Editing an antibody Fv against XisI protein

The target is XisI protein: MAKALKYEKAIINFLNEYSQIKPYGFKNVNNQVIIDKKNQHYQLIRVGWHERKHVHYAVFHFDIIDGKIWIQQNRTDRPVVDELVELGIPEKDIVVACFTPVEMPEQAAA

The starting binder, with its heavy (HC) and light (LC) chains each numbered sequentially: VH: QVQLVESGPGRVKPSQTLSLTCTVSGDSISNGGYSQNWIRQPAGKELEWIGRISYSGYTKYNPSLKSRVTISVDRSKNEFSLTLNSVTAADTAVYFCGRSFDDGSFAYWGQGTLVTVSS VL: AIQMTQSPSTLSASVGDRVTITCRASQDISLQLAWYQQKPGKAPKLLIYDASNLESGVPTRFSGSGSGTEFTLTISSLQPDDFASYYCQQGVYYSTFGRGTKVEIK

Predicted starting complex, target first:
């Protein structure tokens, strides 16, 4: 309980800080932080229009699954694992799931 | 306007340390949207990324150079620096500083400074 | 590390020609590819970011396309100012440049 709350706070703080960074070159595109605390899904997405190109994609997507932080998406050069470790999160509790296939745990009665 | 200017000695003797500084104006190097980078290009050859330092201080180096490279920041001067140890003639190149956004693209480049490694 | 294979290495063309340069990534990089122009003695200049987005101030005759592992830079009608070297680049983890394409006068 206290561990999961610590991990959630770290993720939400990171996403809120990052959301203040304007997307380079996208005049009509905004960052949106989407938080589902109940199911432990946390995203930052980019939404809008660059000229006639519709922009809608996840920049970051984190889940908390069985007490571990899953990095489901990182479309940046940010060293998210290192940053989370610096905040005191053990590397063993961090799963990088966005570069190679990783089997997700079966969802308990959702 | 954001501007980057490289500075440092134009000549370094073999086996010594190359040190360069990039001064950033028009924006803070602490802006979380950008990483600070060093790139080099030997005469008539390809661009080679040396490494970067994130706004939060984390570094990533080209594996071919990482044993000899240090990149650091001086936030009070709005500068970042390159140190390359144990240089040889193969390190003779034009050195650029650059700022990358989170997609890794370099929208901002310095003018470049030639560093010659010779006796 | 992600390798970028750029072709051709040299291209001879005349003013008015349509020029196509290709870049292949050794793994899926989605849209995270940039194109640069470099003239002798100058720093590279960003032309295209995010595979297809034109940088401010770049002429509309330049365009980028592709996703995943295959990307193309096109100059629809080559102008005298376009004789230069062109590089593709990606910056996920390690930044990697293609070896460049020199566009020369035919």
């Amino acid at each position: 309980m206290a561990k999961a709350l610590k991990y959630e706070k770290a993720i939400i703080n990171f996403l809120n800080e990052y959301s203040q960074i304007k997307p380079y070159g996208f005049k009509n595109v905004n960052n949106q932080v989407i938080i589902d605390k109940k199911n432990q899904h946390y995203q930052l997405i980019r939404v809008g229009w660059h000229e006639r190109k519709h922009v809608h994609y996840a920049v970051f997507h984190f889940d908390i699954i069985d007490g571990k932080i899953w990095i489901q998406q990182n479309r940046t050069d940010r060293p998210v694992v290192d940053e989370l470790v610096e905040l005191g999160i053990p590397e063993k509790d961090i799963v990088v799931a966005c570069f190679t296939p990783v089997e997700m745990p079966e969802q308990a009665a959702a | 306007q954001v501007q980057l200017v490289e500075s440092g000695p134009g000549r370094v003797k073999p086996s010594q340390t190359l040190s360069l500084t990039c001064t950033v104006s028009g924006d803070s190097i602490s802006n979380g949207g950008y990483s600070q980078n060093w790139i080099r290009q030997p005469a008539g050859k390809e661009l080679e990324w040396i490494g970067r330092i994130s706004y939060s201080g984390y570094t990533k180096y080209n594996p071919s150079l990482k044993s000899r490279v240090t990149i650091s920041v001086d936030r009070s001067k709005n500068e970042f620096s390159l140190t390359l140890n144990s240089v040889t003639a193969a390190d003779t190149a034009v050195y650029f500083c650059g700022r990358s956004f989170d997609d890794g693209s370099f929208a901002y480049w310095g003018q470049g400074t030639l560093v010659t490694v010779s006796s | 590390a992600i390798q970028m294979t750029q072709s051709p290495s040299t291209l001879s063309a005349s003013v008015g020609d349509r020029v196509t340069i290709t870049c292949r990534a050794s793994q899926d990089i989605s849209l995270q590819l940039a194109w640069y122009q470099q003239k002798p003695g100058k720093a590279p200049k960003l032309l295209i970011y995010d595979a297809s987005n034109l940088e401010s101030g770049v002429p509309t005759r330049f365009s980028g396309s592709g996703s995943g592992t295959e990307f193309t830079l096109t100059i629809s009608s080559l102008q005298p100012d376009d004789f230069a070297s062109y590089y593709c680049q990606q910056g996920v983890y390690y930044s990697t440049f293609g070896r460049g394409t020199k566009v020369e006068i035919k």

All complexes here are modeled, and all outcomes are predictions drawn from them rather than measurements.

Does LC serine 30 to glutamine, in CDR-L1, reduce affinity for the target?

Result: No, predicted affinity seems steady, and the starting design remains the template. A hydrogen bond to target Arg75 gives way to bonds with target Gln73 and the Cys98 backbone, while LC Asp50 loses its salt bridge to target Lys53.

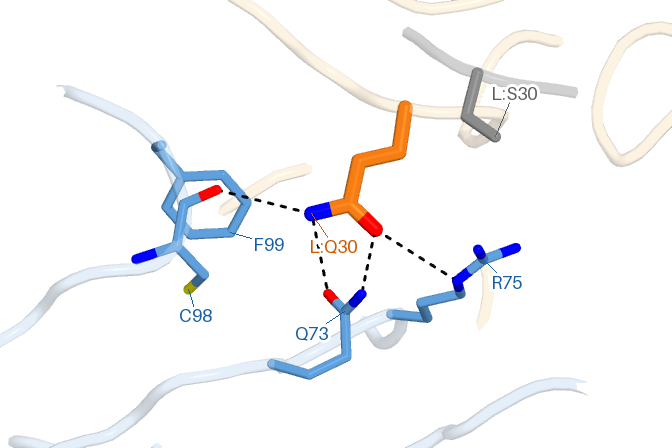
LC serine 30 (gray) to glutamine (orange), with target Gln73, Arg75, Cys98 and Phe99 (blue). Only one of the repeated predictions is pictured each time, with dashes for its possible hydrogen bonds; a bond that most other predictions lack is treated as absent in the text.

Might LC leucine 31 to threonine, in CDR-L1, make a weaker binder?

Result: Not weaker; predicted stronger, in fact, and this mutant becomes the template. Leucine only grazes target Lys53 and threonine finds no stable partner here, so contacts do not explain the gain.

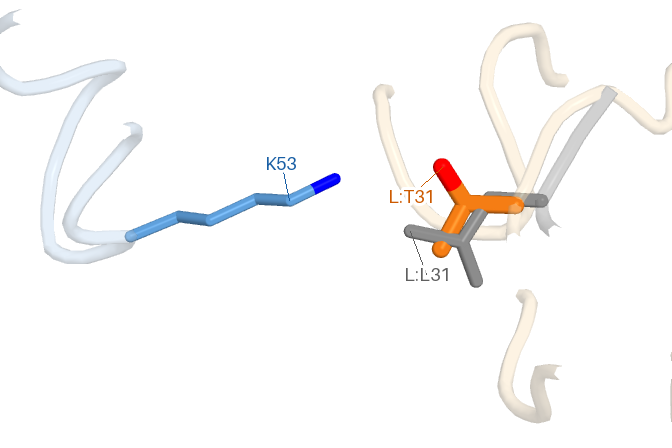
LC leucine 31 to threonine, with target Lys53.

Does HC serine 35 to asparagine, in CDR-H1, impair binding?

Result: Yes, modeled binding is severely impaired. Asparagine hydrogen-bonds to target Asp77, which serine only brushes, but LC Tyr49 loses its packing against target Tyr24. The larger side chain may disturb the fit.

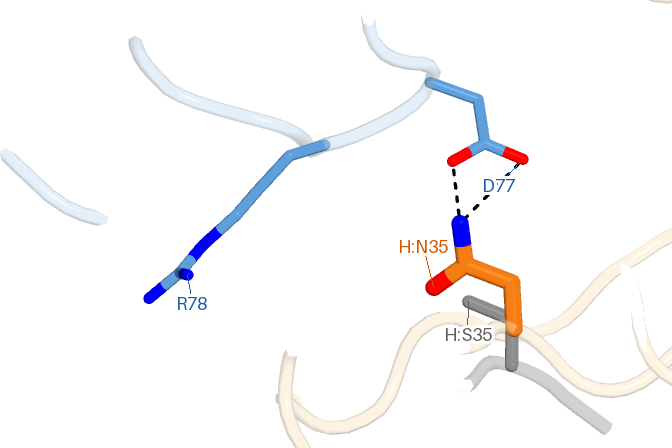
HC serine 35 to asparagine, with target Asp77 and Arg78.

Does HC serine 100 to glycine, in CDR-H3, reduce affinity?

Result: Yes, predicted affinity decreases. A faint contact with target Asp77 disappears, although LC Tyr49 picks up target Phe26. Glycine may leave the loop too flexible.

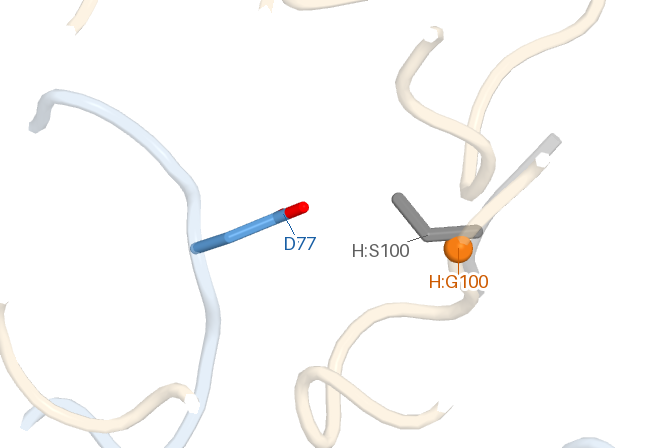
HC serine 100 to glycine, with target Asp77.

Might HC glycine 33 to tyrosine, HC serine 35 to tyrosine and LC serine 30 to glutamate together weaken the binder?

Result: Yes, a much weaker binder is predicted. The mutant cannot be placed reliably on the target, so its contacts are unknown. Rings replacing small CDR-H1 residues near target Ile21 and Asp77 could cause crowding, but no single edit can be blamed.

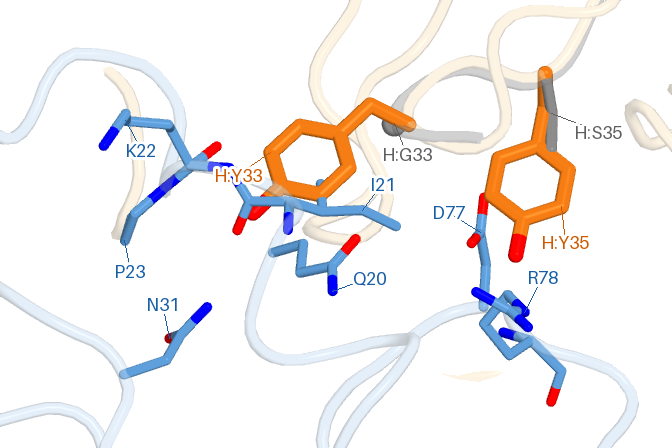
HC glycine 33 and serine 35 to tyrosine, overlaid on the template's pose, with target Ile21 and Asp77.

Does HC phenylalanine 101 to isoleucine, in CDR-H3, impair binding?

Result: No, it improves modeled binding and joins the template. Phenylalanine rests against target Pro23 and Tyr24, isoleucine against Tyr24 alone, and LC Tyr49 lets go of target Gly25. These losses do not explain the gain; perhaps the smaller hydrophobic group fits more easily.

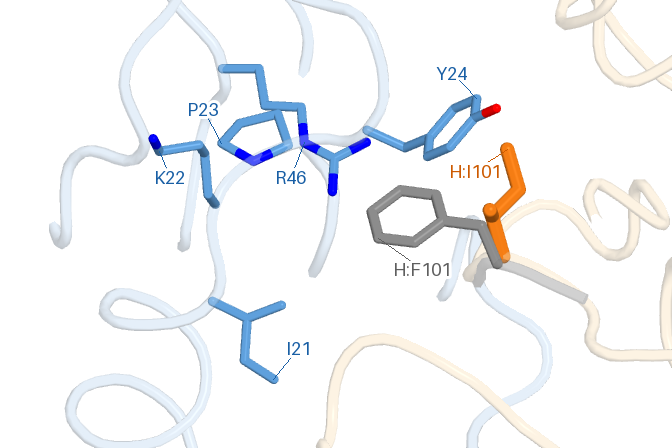
HC phenylalanine 101 to isoleucine, with target Pro23 and Tyr24.

Do HC aspartate 102 to glutamate, LC serine 30 to asparagine and LC valine 92 to alanine reduce affinity?

Result: No, computed affinity seems steady, and the template stays. In CDR-H3, glutamate keeps aspartate's partners, including target Arg46. LC Asn30 leans on target Arg75 without serine's hydrogen bond, and LC Ala92 in CDR-L3 gains contact with target Phe99.

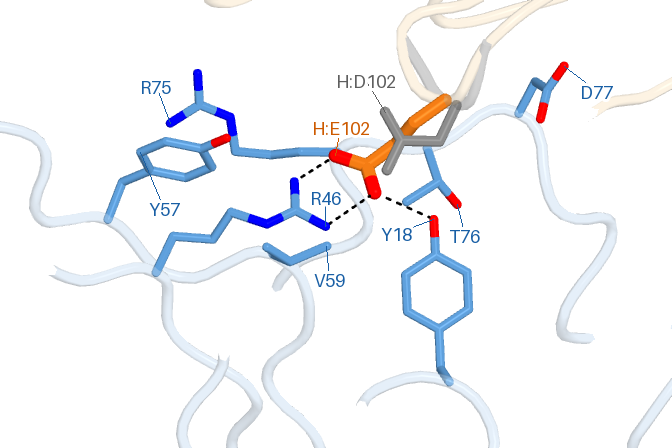
HC aspartate 102 to glutamate, with target Tyr18, Arg46, Thr76 and Asp77.

Might HC tyrosine 55 to histidine, in CDR-H2, make a weaker binder?

Result: Not weaker, just about equivalent in prediction, and the edit is set aside. Either ring lies against target Arg78, so tyrosine's additional hydrogen bond to it appears dispensable.

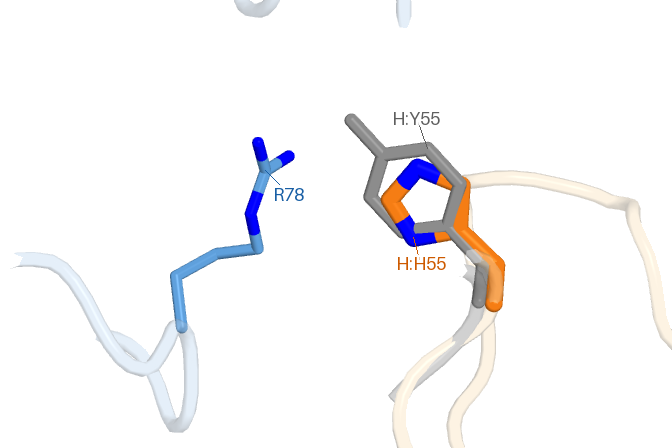
HC tyrosine 55 to histidine, with target Arg78.

Do HC isoleucine 101 to arginine, LC tyrosine 49 to valine and LC valine 92 to methionine impair binding?

Result: Yes, predicted binding is greatly impaired. The binder shifts, and target Tyr24 loses its contacts with HC position 101, HC Ala107, LC framework position 49 and LC Glu55. LC Met92, like the valine it replaces, has no lasting partner. Uncovering the target's ring is a plausible cause, though the edits are not separated.

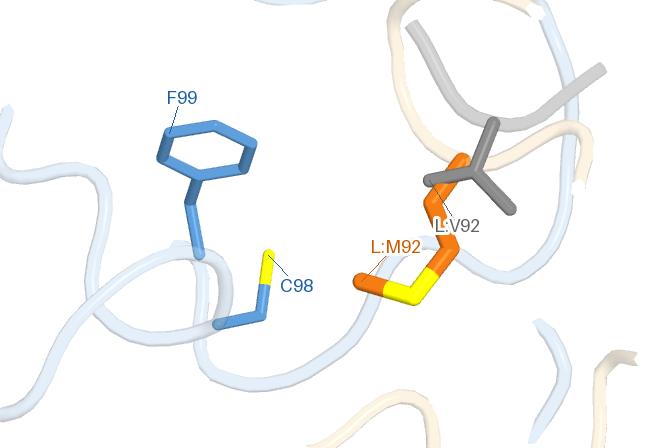
LC valine 92 to methionine, with target Cys98 and Phe99.

Does LC serine 30 to asparagine alone reduce affinity?

Result: No, modeled affinity seems steady, leaving the template unchanged. Asparagine gives up the hydrogen bond to target Arg75 and only skims it and Gln73, while HC Arg52 gains a bond to the target Asp77 backbone.

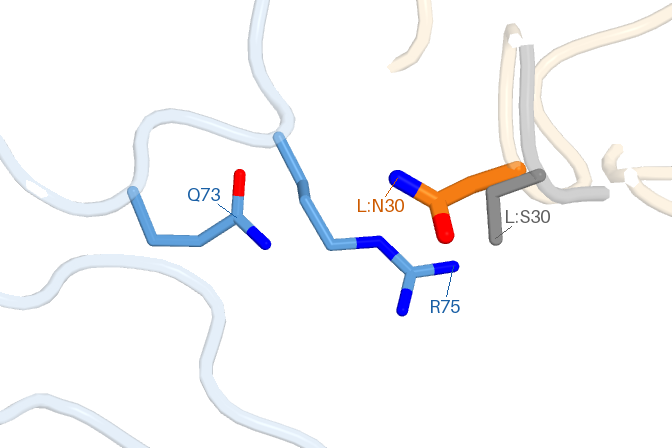
LC serine 30 to asparagine, with target Gln73 and Arg75.

Might LC glutamine 32 to arginine, in CDR-L1, weaken the binder?

Result: Not weaker; it is predicted to be comparable, and glutamine stays. Both residues lie against target Arg75, and the hydrogen bond moves from that residue's backbone to target Asn74's. LC Asp50 gains a salt bridge to target Arg75.

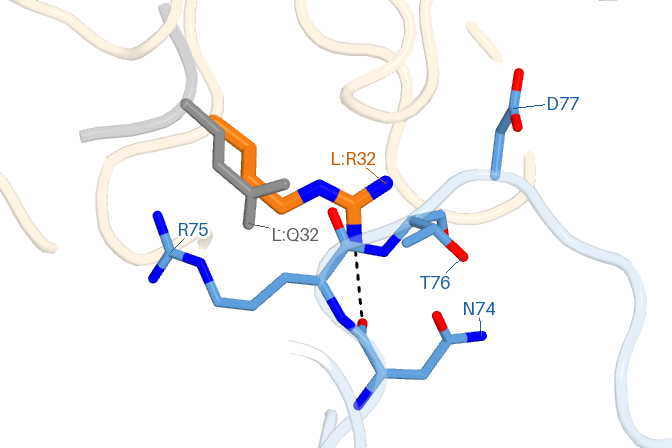
LC glutamine 32 to arginine, with target Asn74 and Arg75.

Do HC serine 100 to tyrosine, HC isoleucine 101 to valine and LC glutamate 55 to methionine impair binding?

Result: Yes, computed binding is impaired. HC Tyr100 presses on target Asp77. HC Val101 and LC Met55, in CDR-L2, still meet target Tyr24, but glutamate's hydrogen bond to it is gone. The binder shifts, breaking the backbone bond between HC Asp102 and target Asp77. New bonds from HC Asp103 to target Tyr57 and Arg75 apparently do not compensate.

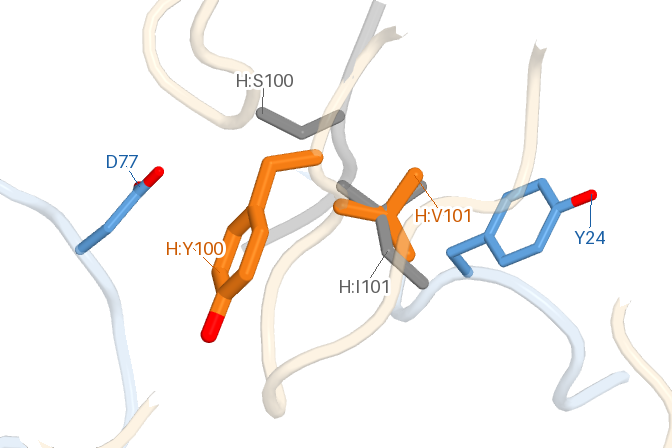
HC isoleucine 101 to valine and serine 100 to tyrosine, with target Tyr24 and Asp77.

Does HC aspartate 102 to glutamate alone reduce affinity?

Result: No, predicted affinity seems steady, and aspartate stays. Either acid forms a salt bridge with target Arg46, hydrogen-bonds to target Tyr18 and the Asp77 backbone, and sits against target Thr76. Charge probably matters more than length.

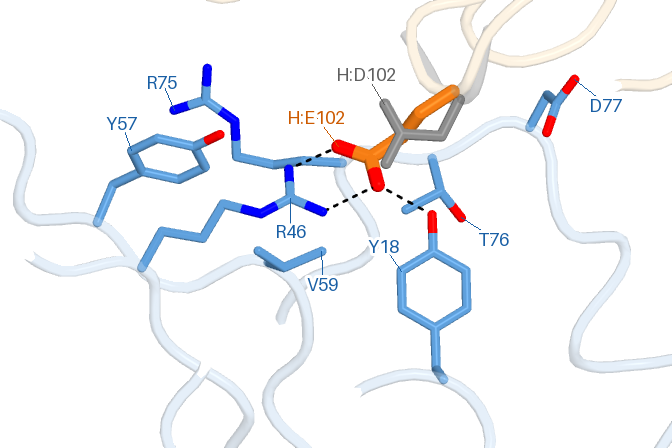
HC aspartate 102 to glutamate, with target Tyr18, Arg46 and Asp77.

Might HC tyrosine 55 to histidine, serine 56 to lysine and tyrosine 58 to phenylalanine, all in CDR-H2, make a weaker binder?

Result: Not weaker; predicted stronger, in fact, and all three enter the template. Where serine hardly reaches target Glu83, HC Lys56 forms salt bridges with target Glu17 and Glu83, despite the positive target Arg78 nearby. HC His55 and Phe58 keep their packing but lose hydrogen bonds to target Arg78 and Glu86, respectively. The charge pairing could explain the gain, but lysine is not tested alone.

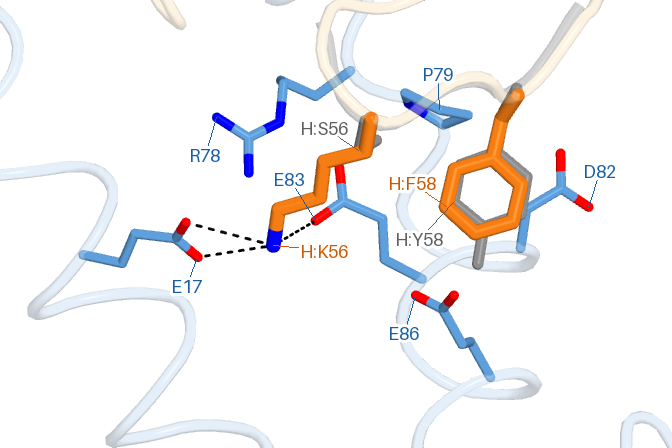
HC tyrosine 58 to phenylalanine and serine 56 to lysine, with target Glu17, Arg78, Glu83 and Glu86.

Does HC phenylalanine 58 to serine impair binding?

Result: Yes, modeled binding is impaired. The ring covers target Pro79 and the helical Asp82, Glu83 and Glu86, whereas serine scarcely reaches the first two. HC Ser54 and His55 also lose their packing, and HC Lys56 its bridge to target Glu83, suggesting that the ring seats the whole loop.

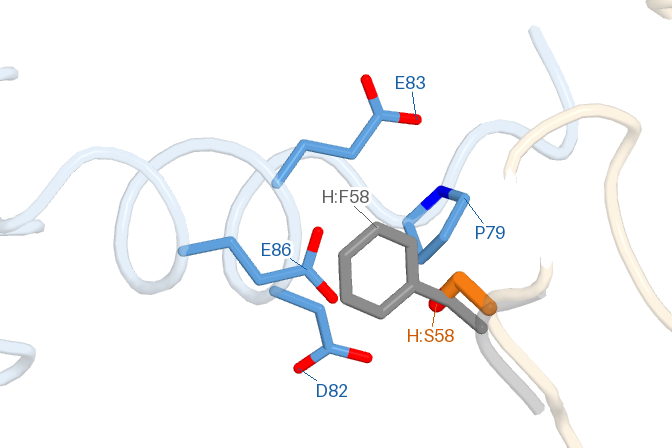
HC phenylalanine 58 to serine, with target Pro79, Asp82, Glu83 and Glu86.

Does HC aspartate 102 to glutamate reduce this template's affinity?

Result: No, computed affinity seems steady, and the edit is not kept. The bonds to target Tyr18 and Arg46 persist, although HC Ser100 loses a hydrogen bond to target Asp77.

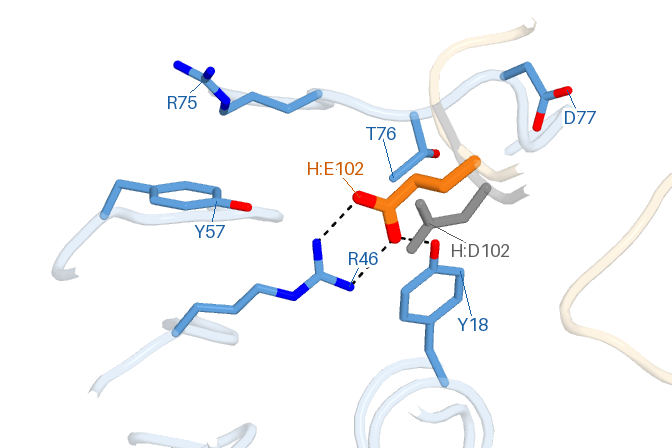
HC aspartate 102 to glutamate, with target Tyr18, Arg46 and Thr76.

Might LC serine 30 to asparagine weaken this template?

Result: Not weaker, just equivalent as modeled, so serine stays. The hydrogen bond to target Arg75 fades to a glancing touch, again suggesting that it adds little.

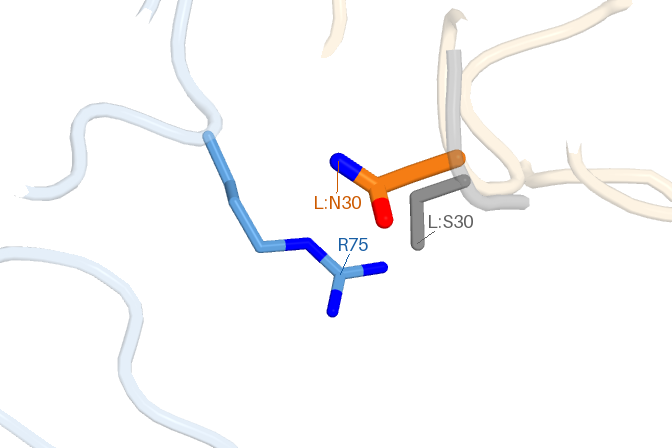
LC serine 30 to asparagine, with target Arg75.

Do HC glycine 33 to alanine, HC aspartate 102 to glutamate and LC tyrosine 93 to lysine impair binding?

Result: No; predicted binding is left intact, and the template stands. Alanine, like glycine, grazes target Ile21, and glutamate keeps the acid's bonds. LC Lys93 in CDR-L3 gives up packing against target Phe99, and HC Arg52 loses its salt bridge to target Asp77, at no evident net cost.

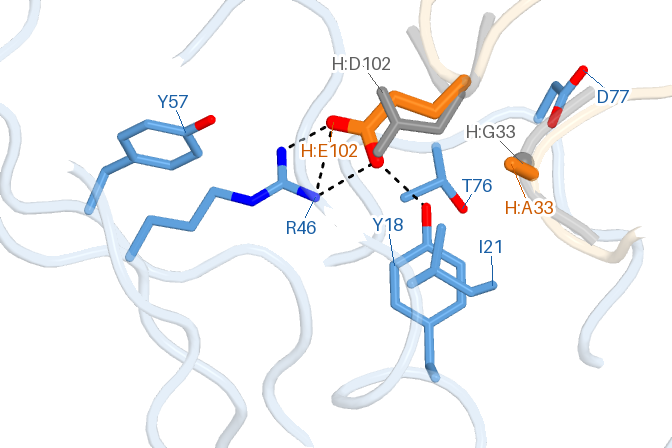
HC aspartate 102 to glutamate and glycine 33 to alanine, with target Tyr18, Ile21 and Arg46.

The best design carries LC Thr31 and HC His55, Lys56, Phe58 and Ile101, and is predicted to bind far better than the start: VH: QVQLVESGPGRVKPSQTLSLTCTVSGDSISNGGYSQNWIRQPAGKELEWIGRISHKGFTKYNPSLKSRVTISVDRSKNEFSLTLNSVTAADTAVYFCGRSIDDGSFAYWGQGTLVTVSS VL: AIQMTQSPSTLSASVGDRVTITCRASQDISTQLAWYQQKPGKAPKLLIYDASNLESGVPTRFSGSGSGTEFTLTISSLQPDDFASYYCQQGVYYSTFGRGTKVEIK

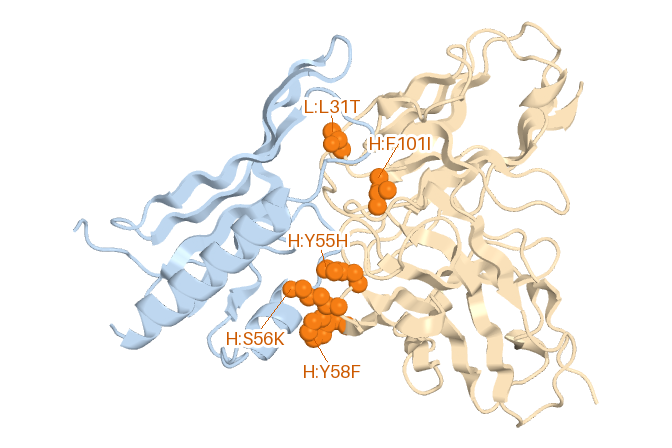
The final complex, with the target pale blue, the binder pale orange and the changed side chains as orange spheres.

What does this target want from a binder?

The predictions favor an acid of either length at HC 102, facing target Arg46 and Tyr18. They favor surrounding target Tyr24 with HC Ala107, LC Tyr49, a hydrogen-bonding LC Glu55 and a compact hydrophobic residue, isoleucine, at HC 101. In CDR-H2 they favor a ring at HC 55 against target Arg78, lysine at HC 56 near target Glu17 and Glu83, and an aromatic at HC 58 over target Pro79 and the adjoining helix, taken as a set. Threonine is preferred to leucine at LC 31, while LC 30 and 32 tolerate some polar substitutions.

They disfavor replacing the small serines at HC 35 and 100 near target Asp77, removing the HC 58 ring, and combinations that uncover target Tyr24. An added hydrogen bond alone does not guarantee better predicted binding.